Scientist: A proline sits in a loop of the bacterial glycosyltransferase EpsH, amid the helices that our starting nanobody faces.

The target sequence: MISVIIPAYNATKTIGACLKSVFAQSYKDIEVIIVNDGSTDDLNSALLCVTGKFVVYEQDNQGAPAARNFGFKQSHGESVIFLDADIIMNPKMLEKLHLALKADPEAAFAYSSFYWGWKKFKLWLFSYEKLKEMPYIHTSALIRREVFPGFDIGIKKFQDWDLFLTIAENDGKGVFIAEPLFKVTAKGTMSSWLPSFVYRLPFLRFRAKDKYLEAKEIIRKKHRI

The starting nanobody: EVQLVESGGGVVQPGGSLRLSCAASGFTFSTRWMSWVRQAPGKGPEWVSWINPLGFNTFYADSVKGRFTISRDNSKNTLYLQMNSLRPEDTALYYCARDLGWRPNRKSKYSSQGTLVTVSS

What are the answers based on?

Colleague: Both the structures and the outcomes, judged at the interface, are computed rather than measured. Numbering runs sequentially along each chain, not by an antibody scheme.

Scientist: Should P53E and R103N go into affinity maturation?

Colleague: No; together they are predicted to undermine binding. In the starting nanobody, Pro53 in CDR2 rests against target Pro149 and Thr166, while Arg103 in CDR3 forms a salt bridge with target Glu106 and a hydrogen bond to the Pro105 backbone. The variant cannot be placed reliably, so its contacts cannot show which substitution is responsible.

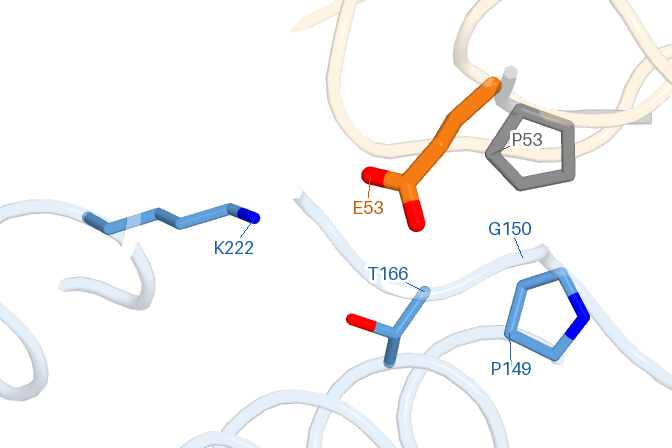
P53E near target Pro149 and Thr166, with the old side chain gray, the new one orange and target residues blue. The close-ups each come from a single predicted structure, whose polar contacts are dashed; the text follows the consensus of the predictions, so the two can differ.

Scientist: Is complex formation favoured or disfavoured by P104R?

Colleague: Strongly favoured in the prediction, and this becomes the working design. Neither proline nor arginine at this CDR3 position keeps a steady hold on the target. Elsewhere, binder Asn52 moves its hydrogen bond from the backbone of target Phe148 to that of Pro149, and binder Trp102 reaches target Glu106. Removing proline may let CDR3 settle differently, but the contacts don't establish why.

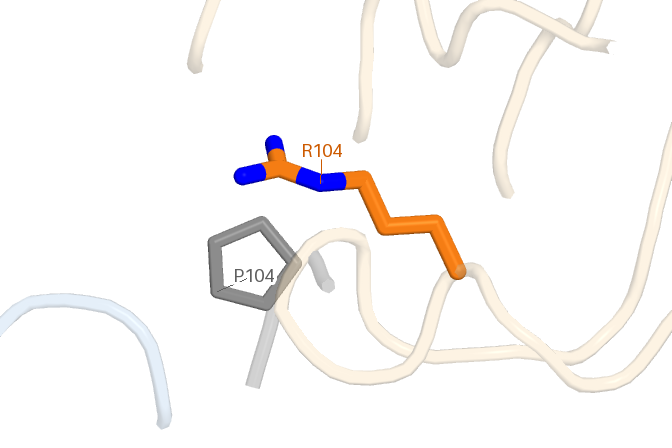
P104R, with the old binder laid onto the new pose and no target residue near enough to draw.

Scientist: Does binding rise after F27Q and R103N?

Colleague: No, predicted binding falls. Binder Phe27 in CDR1 only grazes target Arg224, and glutamine makes no lasting contact. Binder Asn103, short and neutral, cannot keep arginine's salt bridge to target Glu106. That is a plausible cause, though neither substitution is isolated.

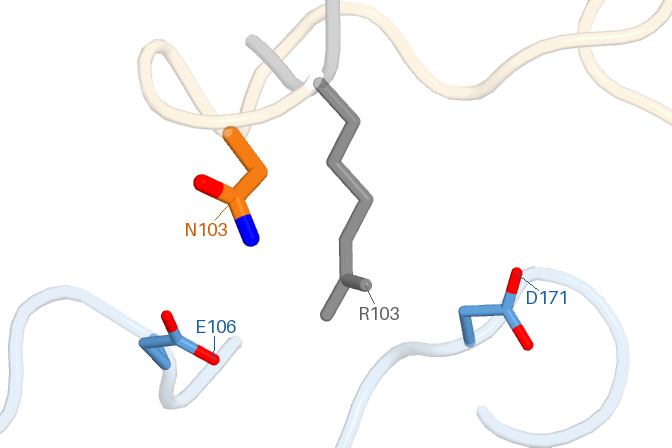
R103N beside target Glu106 and Asp171.

Scientist: Is P53Y worth carrying forward?

Colleague: No; it is expected to undermine binding severely. Binder Pro53 lies against target Pro149, whereas the tyrosine variant has no dependable bound arrangement. The large ring may not fit, or CDR2 may need proline's rigidity.

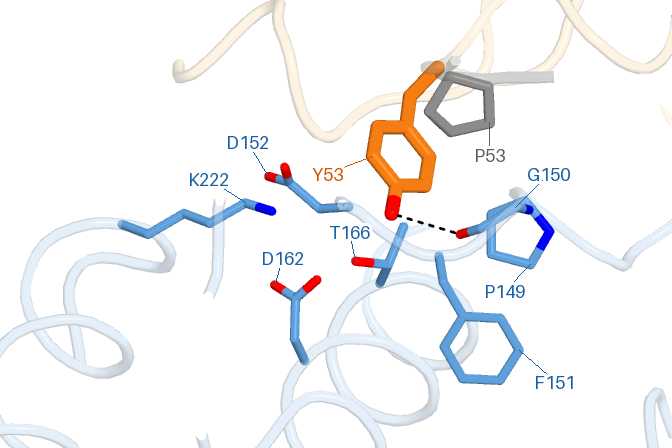
P53Y with target Pro149, Gly150, Phe151 and Thr166.

Scientist: Does W33F favour or disfavour the complex?

Colleague: It favours the modelled complex and joins the working design. At this CDR1 position, phenylalanine keeps tryptophan's contacts with target Val147 and Asn170, including the backbone hydrogen bond to Asn170, and trades Glu146 for Pro149. Binder Trp50 picks up target Glu146. The smaller ring probably suits the nonpolar valine and proline surface better.

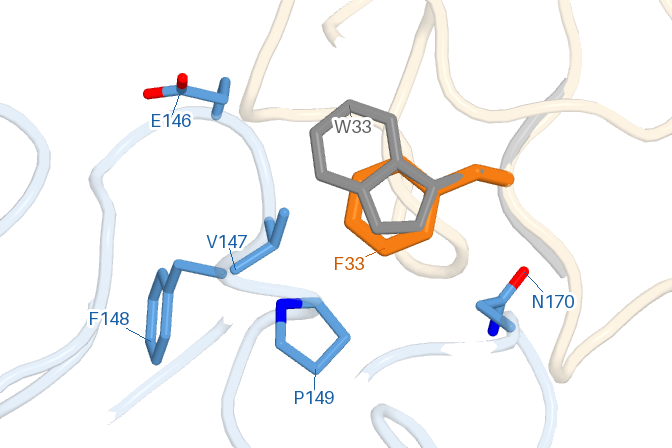
W33F among target Glu146, Val147, Pro149 and Asn170.

Scientist: Does binding increase with T31Y and W50K?

Colleague: No, predicted binding stays about flat, and neither is kept. Binder Tyr31 gives up threonine's hydrogen bond to target Glu169 for one to the Lys222 backbone. Binder Lys50 touches target Glu146, as tryptophan does, and bonds to its backbone, while binder Thr28 loses its bond to target Arg224. Gains and losses may cancel.

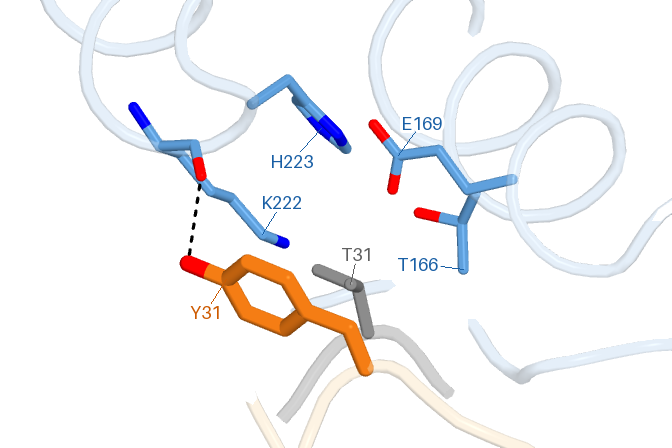
T31Y near target Thr166, Glu169 and Lys222.

Scientist: Does F56T belong in the maturation round?

Colleague: No; computed binding suffers greatly. Binder Phe56 in CDR2 spans target Asn69, Phe72 and Lys73 on a helix, and Phe148 and Gly150 in the loop. Threonine holds none of them, and binder Asn57 loses its bond to the target's Phe148 backbone. This patch seems to need a broad hydrophobic side chain.

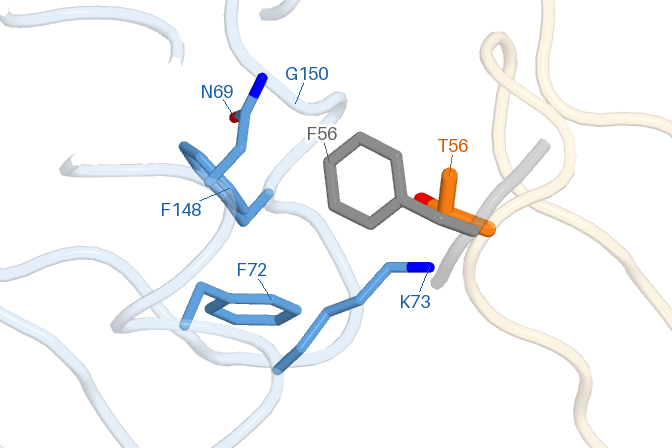
F56T with target Asn69, Phe72, Lys73, Phe148 and Gly150.

Scientist: Is association favoured or disfavoured by P53H?

Colleague: Heavily disfavoured, the prediction says. Histidine replaces the binder proline that meets target Pro149, and no trustworthy placement emerges. The glutamate and tyrosine variants share that problem, suggesting that proline's compact shape or backbone constraint matters.

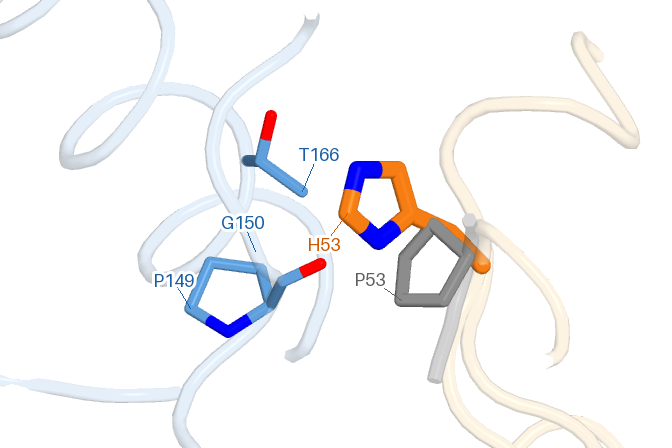
P53H beside target Pro149, Gly150 and Thr166.

Scientist: Tell me whether binding rises after T28S.

Colleague: No, it is predicted to stay about level, so threonine remains. Binder Thr28 hydrogen-bonds to target Arg224, whereas serine merely brushes target Glu169. That bond appears dispensable.

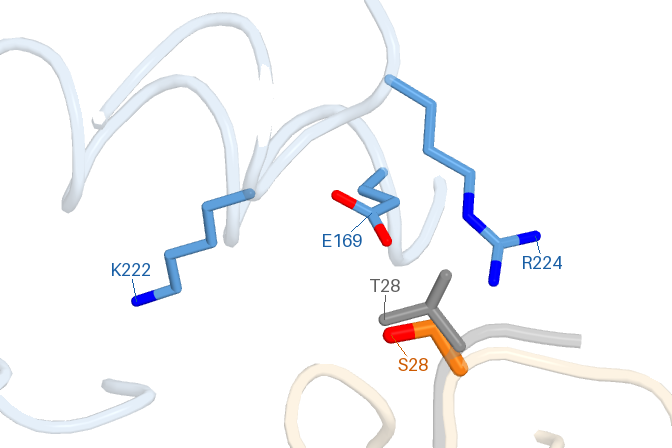
T28S near target Glu169, Lys222 and Arg224.

Scientist: Should R32Y and L100G go forward?

Colleague: Yes; they are predicted to boost binding, and both enter the working design. Binder Tyr32 lies against target Glu169, replacing arginine's hydrogen bond to that residue's backbone. In CDR3, Leu100 only skims target Val147 and Asn170, and glycine has no stable contact. Ring packing or a freer loop could help, but the credit cannot be divided.

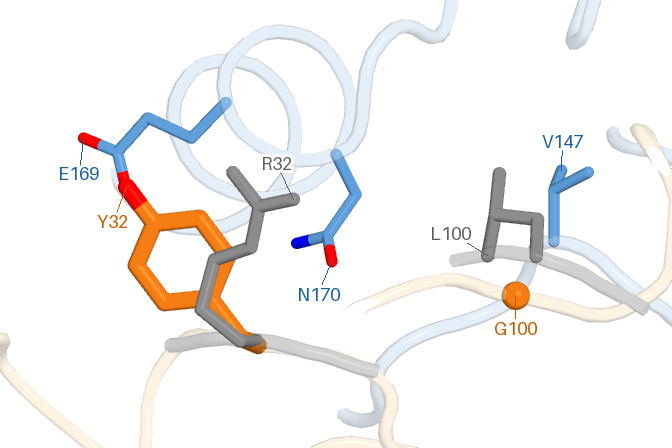
R32Y and L100G with target Val147, Glu169 and Asn170.

Scientist: Do L54Y and N57T favour or disfavour complex formation?

Colleague: Neither; predicted formation is much the same, and the working design stands. Binder Tyr54 keeps leucine's contacts with target Gly150 and Phe151, adds Pro149 and Asp152, and hydrogen-bonds to Lys222. Binder Thr57 still touches target Phe72 but lacks asparagine's bonds to the Arg145 and Phe148 backbones. One substitution may offset the other.

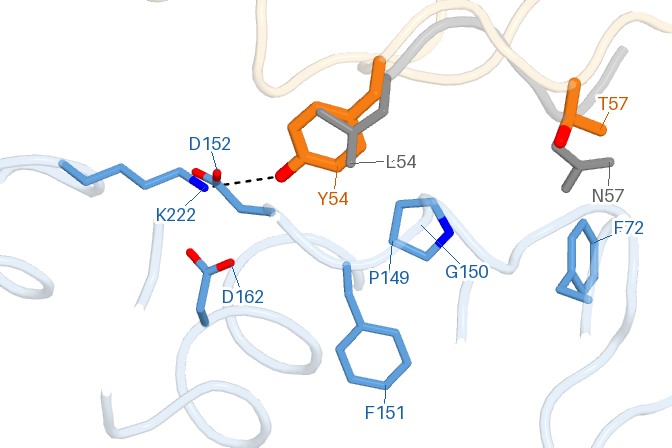
L54Y and N57T among target Phe72, Pro149, Phe151, Asp152 and Lys222.

Scientist: Does binding go up with T28V and F33Y?

Colleague: No, it drops sharply in the prediction. Binder Val28 touches target Arg224 without threonine's hydrogen bond. Binder Tyr33 keeps target Val147, Pro149 and Asn170 and gains bonds to the Val147 and Phe148 backbones, but loses phenylalanine's packing against Phe148. Since the T28S step loses the same Arg224 bond harmlessly, suspicion falls on burying tyrosine's hydroxyl, although valine is not cleared.

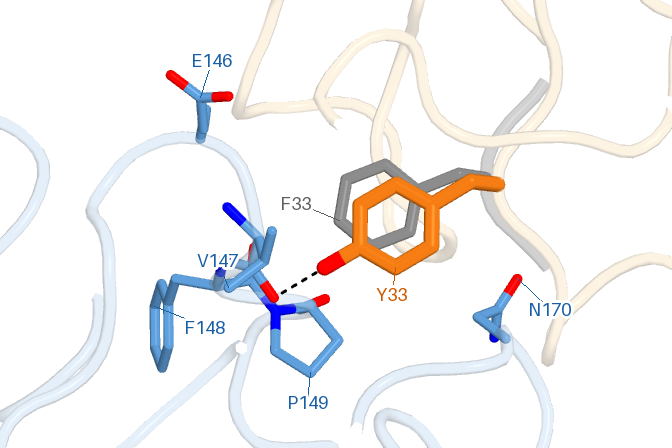
F33Y beside target Val147, Phe148, Pro149 and Asn170.

Scientist: Would you include Y32N in affinity maturation?

Colleague: No; it is expected to weaken binding. Binder Tyr32 leans on target Glu169, while asparagine hardly reaches Glu169 or Asn170. The ring probably covers a stretch of that helix that a small amide cannot.

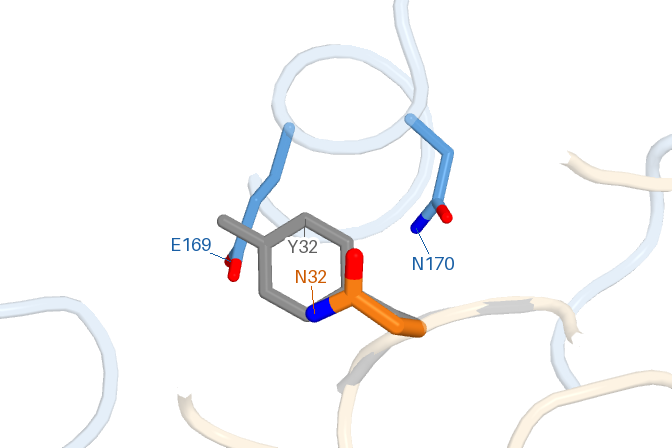
Y32N next to target Glu169 and Asn170.

Scientist: Is the complex favoured or disfavoured by L54I?

Colleague: Neither; modelled binding is essentially unchanged, so leucine stays. Both binder side chains sit against target Gly150 and Phe151, which seem to accept either branching pattern.

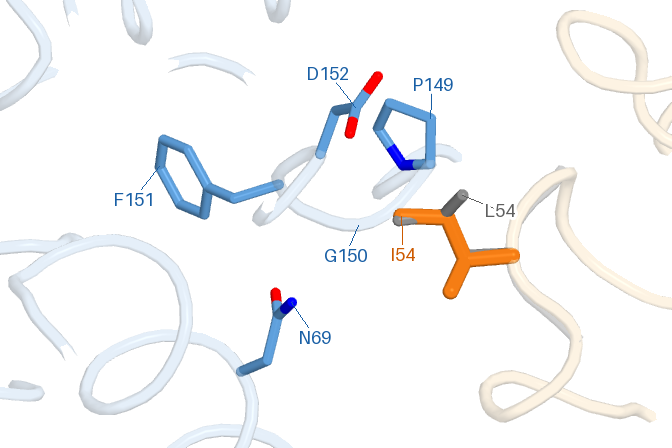
L54I with target Pro149, Gly150 and Phe151.

Scientist: Does binding rise after F33I and N57L?

Colleague: No, it is predicted to fall. Binder Ile33 retains target Asn170 but loses the ring's contacts with Val147, Phe148 and Pro149. Binder Leu57 shifts from target Phe72 to Glu146, and its nonpolar side chain cannot make asparagine's hydrogen bonds. Binder Asn52 also lets go of target Pro149. New bonds from binder Gly26 and Thr28 apparently don't compensate, though neither substitution can be blamed alone.

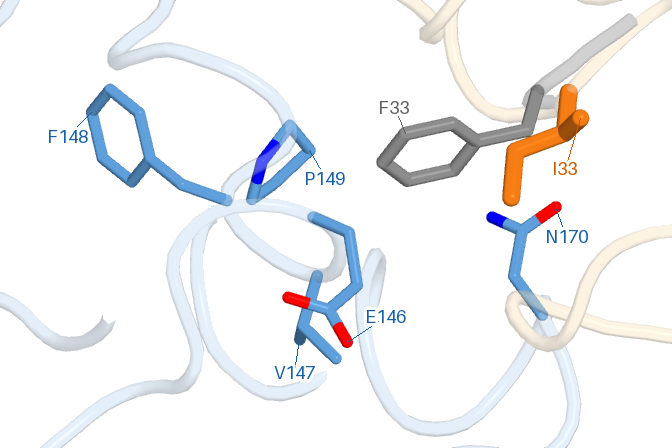
F33I near target Val147, Phe148, Pro149 and Asn170.

Scientist: Which design is best overall?

Colleague: The one carrying P104R, W33F, R32Y and L100G. It is predicted to bind far better than the start, with a confidently modelled interface.

Its sequence: EVQLVESGGGVVQPGGSLRLSCAASGFTFSTYFMSWVRQAPGKGPEWVSWINPLGFNTFYADSVKGRFTISRDNSKNTLYLQMNSLRPEDTALYYCARDGGWRRNRKSKYSSQGTLVTVSS

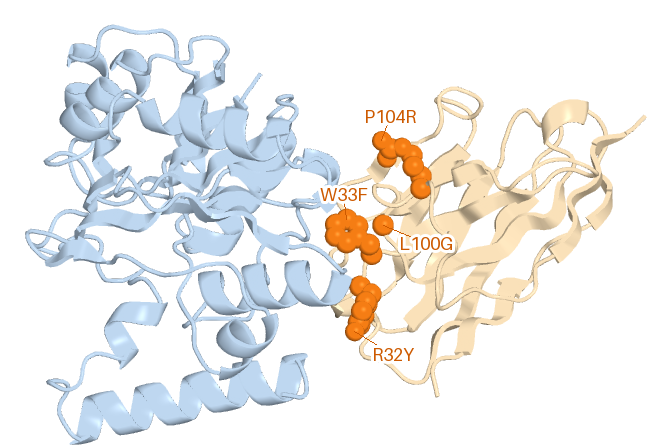
The whole final complex, with the target pale blue, the binder pale orange and side chains that differ from the start as orange spheres.

Scientist: What does this target want from a binder?

Colleague: The predictions favour close nonpolar packing around target Val147 to Phe151. On the binder, that means phenylalanine at 33, compact proline at 53, and phenylalanine at 56 reaching across to the helix bearing target Phe72. Binder position 54 accepts leucine or isoleucine, and position 28 threonine or serine.

Around that core, the favoured design has Asn52 and Asn57 hydrogen-bonding to the target's backbone, Tyr32 covering target Glu169, and Arg103 and Arg106 pairing with target Glu106. Binder Arg104 is favoured despite having no steady contact, while Gly100 is supported only alongside Tyr32.

The predictions argue against replacing binder Pro53 with a large or charged residue, or swapping the rings at 32 and 56 for small polar side chains. More tentatively, because the evidence comes from paired substitutions, they discourage tyrosine or isoleucine at 33 and losing the positive charge at 103.